Mutations in a nanobody against a STAS domain-containing protein

Our target was a STAS domain-containing protein from Desulfobotulus: MVTGIHMTPIEKGRFLLEPDTALDPSDPDRLITEILGELQKKNTRVIFYDLSRTPVIDTIYYEWLCLLAKSCSAAAITMTVIRMPPTAACSLASHMKSSPPFACALDTQSPPLNV

The binder began as this nanobody, numbered sequentially along its chain: DVQLVESGGGLVQAGGSLRVSCAASGRTFSILLMGWFRQAPGKEREFVAAIDWGSGSTYYADSVKGRFTISRDSAKNTVYLQMNSLKPEDTAVYYCAAVPKDVPYQESVEGYFDYWGQGTQVTVSS

The predicted pose of the binder on its target:
Amino acid sequence: MVTGIHMTPIEKGRFLLEPDTALDPSDPDRLITEILGELQKKNTRVIFYDLSRTPVIDTIYYEWLCLLAKSCSAAAITMTVIRMPPTAACSLASHMKSSPPFACALDTQSPPLNV
Amino acid sequence: DVQLVESGGGLVQAGGSLRVSCAASGRTFSILLMGWFRQAPGKEREFVAAIDWGSGSTYYADSVKGRFTISRDSAKNTVYLQMNSLKPEDTAVYYCAAVPKDVPYQESVEGYFDYWGQGTQVTVSS
């Protein structure tokens, strides 16, 4: 169990991650270790990170998303962000200097966007 | 429906300043965000800045942070983009755009903006 993130299998090799208000992205290393531990137990290939309850992506949260995506990639797990509110989309655009290491999609059934 | 009209574009020397305005009319109570995009010749349209109509929170593309300021006048249903320290690479058509309330999820920041103005030309000479 990972504090601040609900992790739900949705089909073979695919997981949904739903952060809540208890998630503390300022200490990412412990969180990532716990998340990857759960994902690898289930032979996960793809995660979907749901942003529907994250109206703003500040610098710390953006760095968290990037680090999680890079850590997942190192374990051969693709990370896709879904259900981004318009305020989060604007705040994400505010932090980007280059393409992020994660894809964006509408939901778990849409193909990920290319860069 | 919402109509957006830009004004204030023009020619300015590098290092100079310019303020563009966008007046919204129609069903303006349905606006969640207003903002600015720009399109240089031969390039794709890019996000510049946005302001949350309710909270006043602002968002800026990295290329304009510290130089551009977005603001609003709620009484006039108008947003402003104050552009300082202008560079030749800021030359573009600047489009006002708005996000409606209850917009469905989109795959990109641009996809959220359903309402668009006609654009105003900003030219920065060296």
């Amino acid at each position: 169990m990972v504090t601040g993130i609900h992790m739900t299998p949705i089909e073979k090799g695919r997981f949904l991650l739903e952060p809540d208000t208890a998630l503390d992205p300022s200490d990412p290393d412990r969180l990532i270790t716990e998340i990857l531990g759960e994902l690898q137990k289930k032979n996960t290939r793809v995660i979907f990170y749901d942003l529907s309850r994250t109206p703003v992506i500040d610098t710390i949260y953006y760095e968290w998303l990037c680090l999680l995506a890079k850590s997942c990639s190192a374990a051969a797990i693709t990370m896709t962000v879904i259900r981004m509110p318009p305020t989060a989309a604007c705040s994400l655009a505010s932090h980007m200097k280059s393409s992020p290491p994660f894809a964006c999609a509408l939901d778990t059934q849409s193909p990920p966007l290319n860069v | 429906d919402v109509q957006l009209v830009e004004s204030g574009g023009g020619l300015v020397q590098a290092g100079g300043s310019l303020r563009v305005s966008c007046a919204a009319s129609g069903r303006t109570f349905s606006i969640l965000l207003m903002g600015w995009f720009r399109q240089a010749p031969g390039k794709e349209r890019e996000f510049v800045a946005a302001i949350d109509w309710g909270s006043g929170s602002t968002y800026y593309a990295d290329s304009v942070k510290g130089r551009f300021t977005i603001s609003r006048d709620s009484a006039k249903n108008t947003v402003y983009l104050q552009m300082n320290s202008l560079k030749p690479e800021d030359t573009a058509v600047y489009y006002c755009a708005a996000v409606p309330k209850d917009v469905p999820y989109q795959e990109s920041v641009e996809g959220y903006f359903d309402y668009w103005g006609q654009g105003t030309q900003v030219t920065v000479s060296s």

All the structures and binding outcomes here were computed, not measured.

The first mutant carried Leu33Ile, Tyr59Phe, Glu107Asn and Val109Ala on the binder; predicted affinity increased relative to the starting design. In CDR1, Ile33 kept leucine's contact with target Pro86 and added the helical residues Thr87 and Cys90. In CDR2, Phe59 lay against target Cys90 and Ser91, as tyrosine had. In CDR3, uncharged Asn107 added target Cys104 to Ala105, Leu106 and Leu113, while the smaller Ala109 kept target Ala89 and Cys90 but gave up Ala93. The fit around the helix may have improved, though no single mutation could take the credit. This mutant became the reference, the design on which further mutations were made.

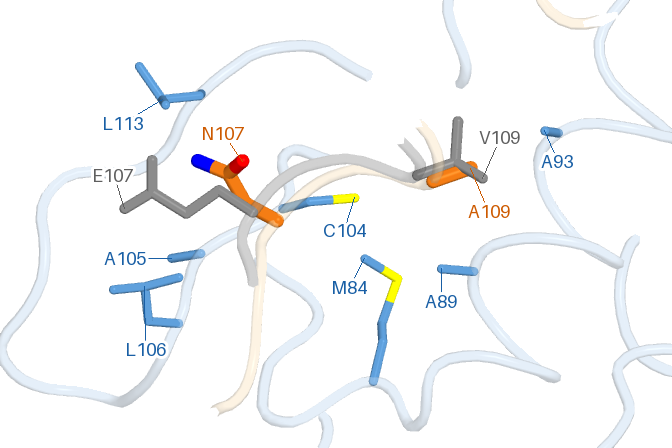
Glu107Asn and Val109Ala near target Ala89, Cys104 and Leu106, with old side chains gray, new ones orange and target residues blue. Here and below, any dashes link polar atoms that lie close in one sampled model; a bond that most other predictions lack is treated as absent in the text.

With Tyr105His, Asn107Thr, Ser108Gly and Ala109Pro, the binder was predicted to bind far less tightly than the reference. No reliable binding arrangement emerged. Glycine loosens a backbone and proline constrains it, so together they may have reshaped CDR3.

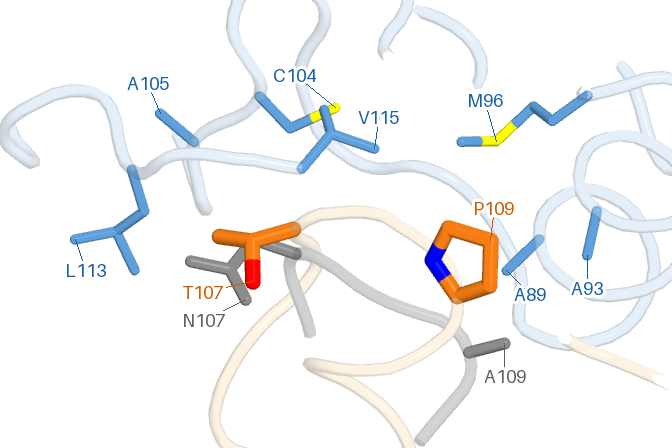
Asn107Thr and Ala109Pro near target Ala89, Ala93 and Cys104.

Ala109Gly alone, compared with the reference, produced much looser predicted binding. Alanine's methyl group had rested on target Ala89 and Cys90, and without it the binder's placement became uncertain. That little group probably supplied useful packing, steadied the loop, or both.

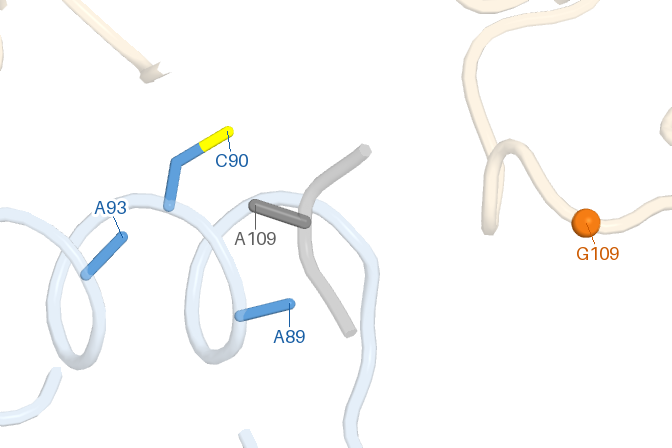
Ala109Gly, overlaid on the reference pose, with target Ala89, Cys90 and Ala93.

Binding under Leu32Phe was predicted to be severely impaired. This CDR1 leucine had touched target Pro86, and the mutant could not be placed with confidence. A larger, rigid ring may not have fitted there.

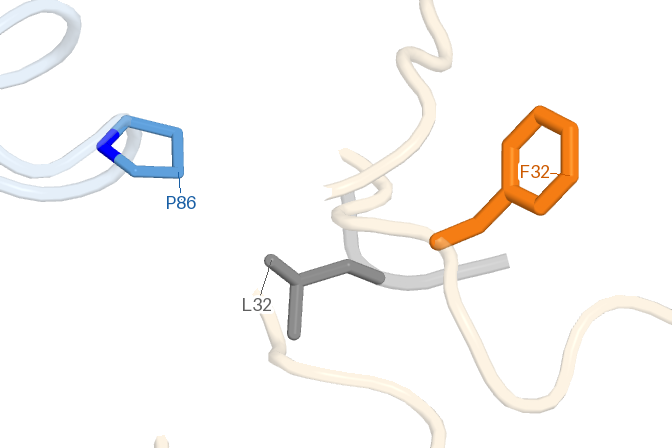
Leu32Phe beside target Pro86.

I'd call Tyr105Thr with Asn107Gly a loser for predicted binding. Tyrosine had covered target Arg83 and Met84, whereas threonine met Arg83 and Leu106. Gly107, having no side chain, only grazed the area around target Cys104 and Leu113 where asparagine had packed. In the framework, Asp62 gained a backbone hydrogen bond to target Ser94 as Lys65 lost its own. The smaller CDR3 residues probably buried too little surface.

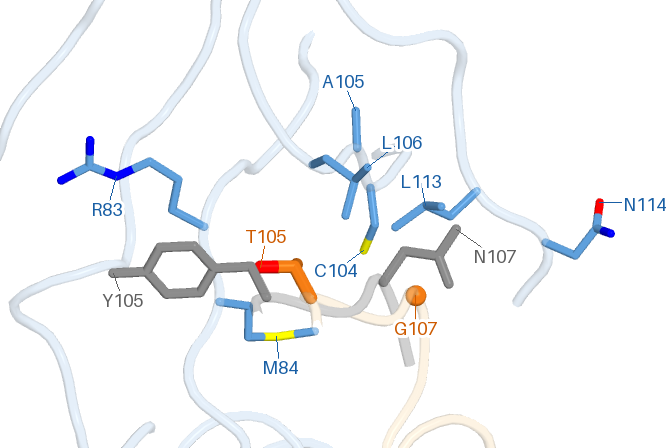
Tyr105Thr and Asn107Gly near target Arg83, Met84, Cys104 and Leu113.

The next mutant carried Ser55Gly, Phe59Tyr, Tyr105Phe and Ala109Pro; predicted affinity fell sharply relative to the reference. Binder position 55 had no lasting contact either way, and both aromatic positions kept their partners. Pro109 stayed on target Ala89 but traded Cys90 for Leu92 and Ala93, and binder Lys65 lost its hydrogen bond to target Ser94. Proline may have shifted the interface, but its effect was not isolated.

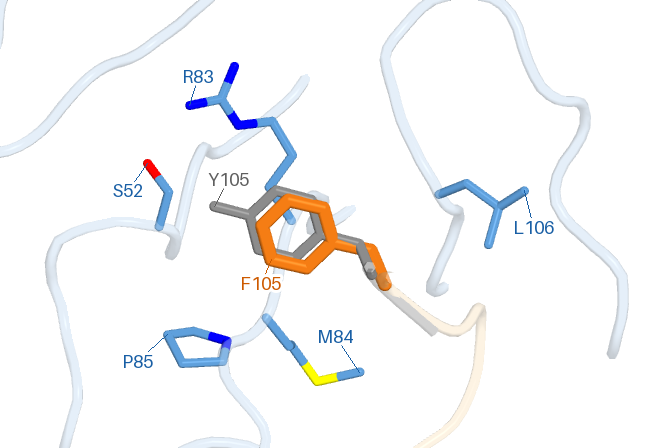
Tyr105Phe near target Arg83, Met84 and Pro85.

With Asn107Trp, Ser108Met, Ala109Trp and Tyr112Trp, the binder was expected to hold the target far less tightly. There was no dependable complex to inspect. I suspect crowding, since every replacement was larger, and binder Ala109 and Tyr112 already sat against the target helix.

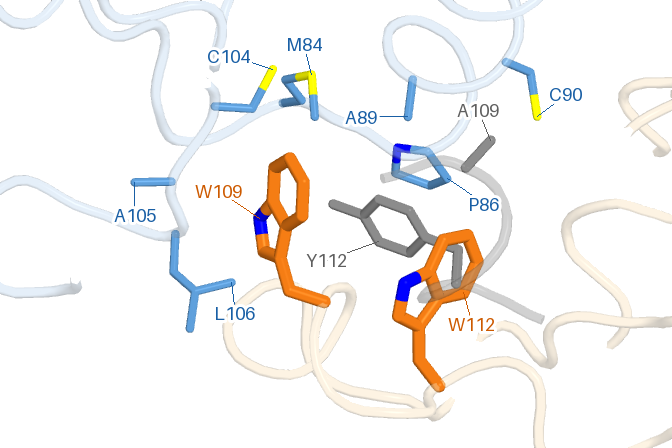
Ala109Trp and Tyr112Trp, overlaid on the reference pose, with target Met84, Pro86, Ala89 and Cys90.

Phe59Leu, Gln106Pro, Asn107Lys and Ser108Thr together produced much looser computed binding than the reference. Binder positions 59 and 107 had been well engaged, while 106 and 108 only brushed the target. Losing the ring or stiffening CDR3 could have mattered, but the new contacts were too uncertain to say.

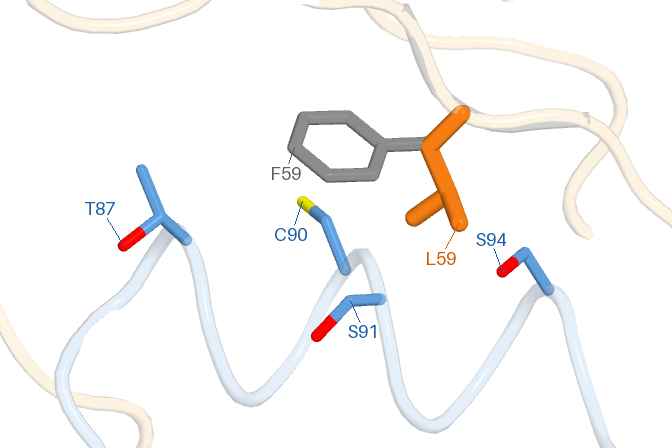
Phe59Leu, overlaid on the reference pose, with target Thr87, Cys90 and Ser91.

Under Val99Lys, predicted binding was badly impaired. This CDR3 valine had only skimmed target Pro86, and the mutant had no clear placement, so the contacts explained little. Perhaps a long, charged side chain disturbed the base of the loop.

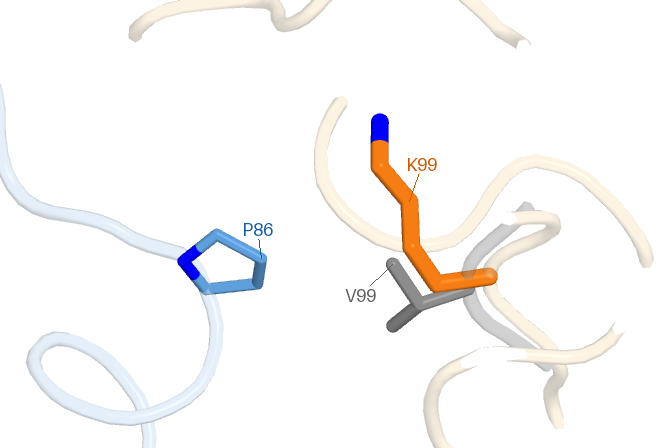
Val99Lys, overlaid on the reference pose, with target Pro86.

I'd call Tyr112Asn a heavy loss for predicted binding. This CDR3 tyrosine had hydrogen-bonded to the backbone of target Met84 and lain against Pro85, Pro86 and Ala89. No convincing complex remained. Aromatic rings pack well against prolines, and asparagine probably lacked both the surface and the reach to substitute.

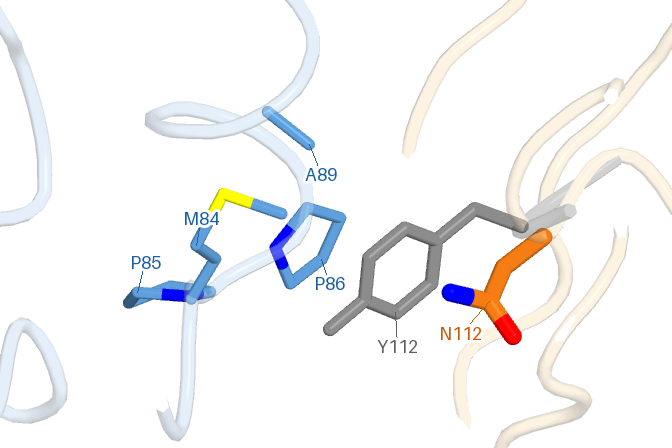
Tyr112Asn, overlaid on the reference pose, with target Met84, Pro85, Pro86 and Ala89.

Another mutant carried Ile33Leu and Tyr105Met; modelled affinity dropped far below the reference. Leu33 retained target Pro86 but let go of Thr87 and Cys90, while Met105 kept target Arg83 and exchanged Met84 for Leu106. Binder Lys65 also lost its hydrogen bond. Both replacements were hydrophobic, which suggested that shape mattered at one or both sites.

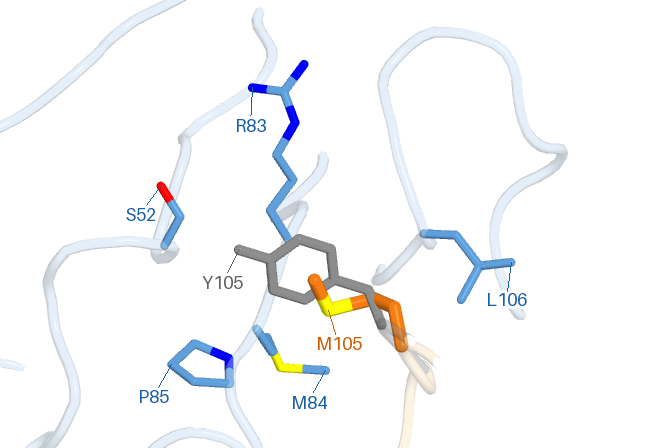
Tyr105Met near target Arg83, Met84 and Leu106.

With Phe59Met and Ser108Gly, the binder was predicted to bind much less tightly. Phenylalanine had covered target Cys90 and Ser91, serine had made only glancing contact, and the mutant's position was unresolved. Both mutations added flexibility, which may have made the bound shape harder to hold.

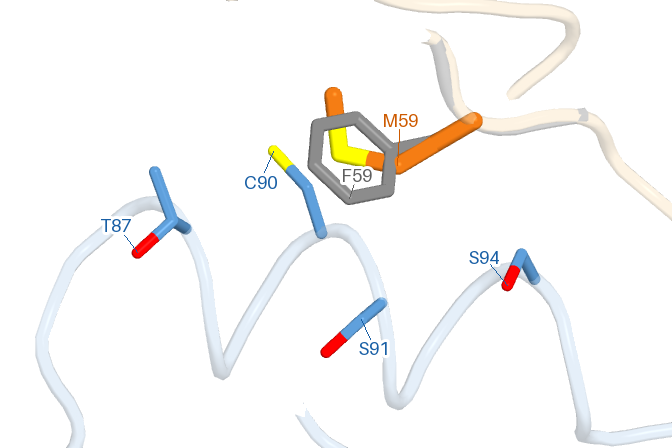
Phe59Met, overlaid on the reference pose, with target Cys90 and Ser91.

Leu32Ile with Val103Ala, compared with the reference, produced tighter predicted binding. Ile32 only grazed target Pro86, where leucine had packed, and position 103 in CDR3 made no consistent contact before or after. The contacts did not explain the gain. Both mutations were carried into the new reference.

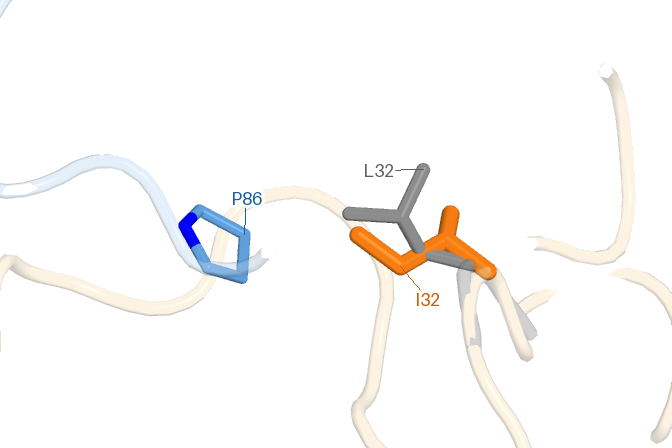
Leu32Ile beside target Pro86.

Binding under Phe59Ser and Tyr112Arg was computed to be greatly impaired. In this reference, Phe59 touched target Thr87, Cys90 and Ser91, and Tyr112 still held target Met84 and the neighboring prolines. The mutant gave no trustworthy arrangement, plausibly because a small polar residue and a charged one could not replace the rings' packing.

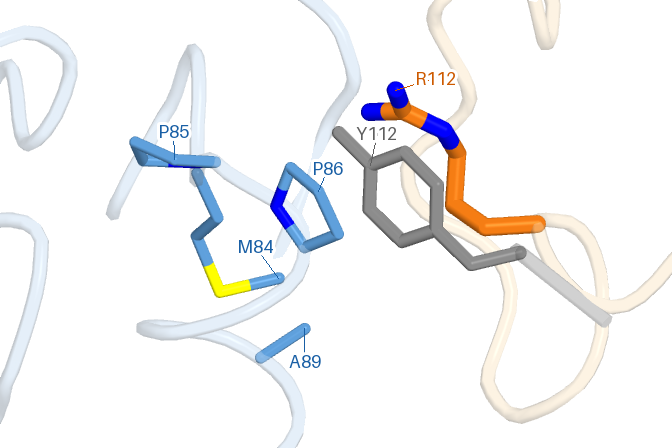
Tyr112Arg, overlaid on the reference pose, with target Met84, Pro85 and Pro86.

I'd call Ile33Leu with Phe59Glu a loser by a wide margin for predicted binding. Both original residues had met target Thr87 and Cys90, and the mutant could not be reliably positioned. Leucine had covered less of this helix before, and burying glutamate's charge may have added a penalty.

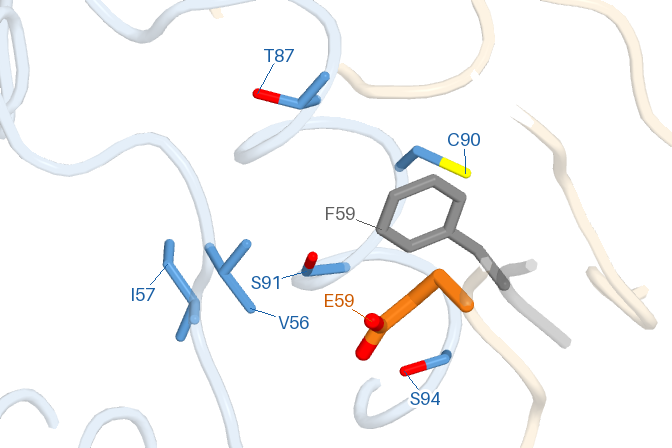
Phe59Glu near target Thr87, Cys90 and Ser91.

The next mutant carried Asn107Tyr alone; predicted affinity increased relative to the reference. Tyrosine kept asparagine's contacts with target Cys104, Ala105, Leu106 and Leu113, and added a hydrogen bond to the backbone of target Pro111. Its ring probably suited this largely nonpolar patch while carrying a hydroxyl beyond asparagine's reach. This became the reference.

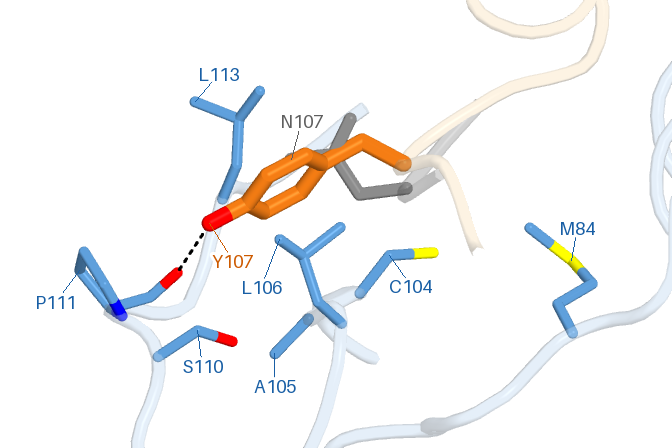
Asn107Tyr near target Cys104, Leu106, Pro111 and Leu113.

With Ile33Val, Phe59Trp, Tyr105Val and Tyr107Phe, the binder was predicted to bind far less tightly. Its placement was uncertain, so the cause stayed open. Phe107 lacked the hydroxyl that presumably bonded to target Pro111, both valines offered less surface, and tryptophan may have crowded the target helix.

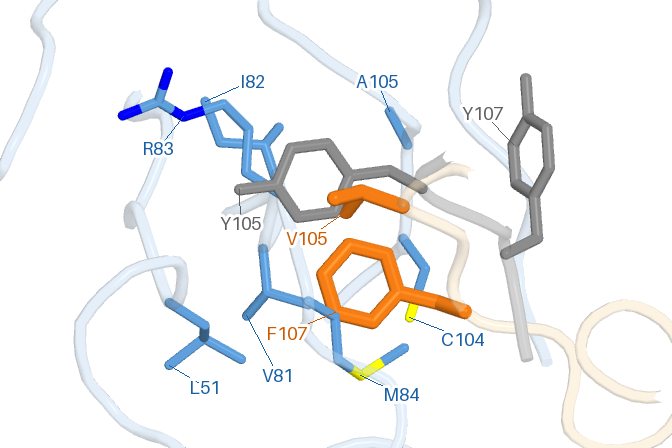
Tyr107Phe and Tyr105Val, overlaid on the reference pose, with target Arg83, Met84 and Cys104.

The best design overall combined Leu32Ile, Leu33Ile, Tyr59Phe, Val103Ala, Glu107Tyr and Val109Ala. It was predicted to bind far better than the start, with moderate confidence in its interface, and its sequence was: DVQLVESGGGLVQAGGSLRVSCAASGRTFSIIIMGWFRQAPGKEREFVAAIDWGSGSTFYADSVKGRFTISRDSAKNTVYLQMNSLKPEDTAVYYCAAVPKDAPYQYSAEGYFDYWGQGTQVTVSS

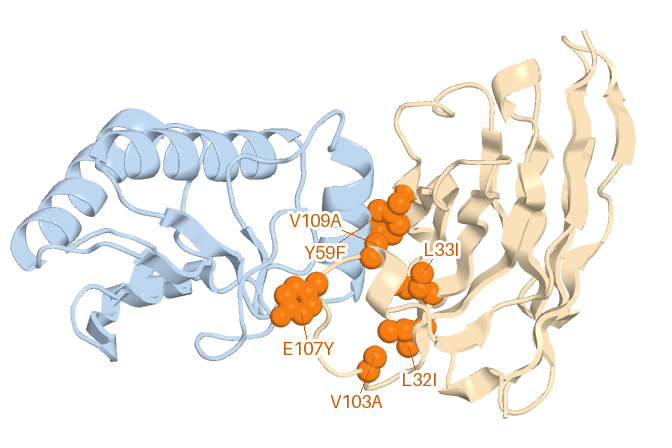
The final complex, with the target pale blue, the binder pale orange and side chains that differ from the start as orange spheres.

So what did this target want? The predictions favored close, mostly nonpolar packing on its helix from Pro86 to Ala93, supplied by binder Ile33, Phe59 and a small alanine at 109, alongside the unchanged Phe47 and Phe113. Binder Asp62 and Lys65 added contacts with target Lys97 and Ser94, though neither was tested by mutation.

They also favored tyrosines in CDR3: Tyr112 against the target prolines and the Met84 backbone, Tyr107 across the target's Cys104 patch to the Pro111 backbone, and Tyr105 against target Arg83 and Met84. Single mutations supported the choices at binder positions 107, 109 and 112, while those at 33, 59 and 105 rested on combined changes. The binder changes to avoid were phenylalanine at 32, lysine at 99, glycine at 109 and asparagine at 112, and, less certainly, proline or great bulk at 109 and loss of the rings at 59 and 105.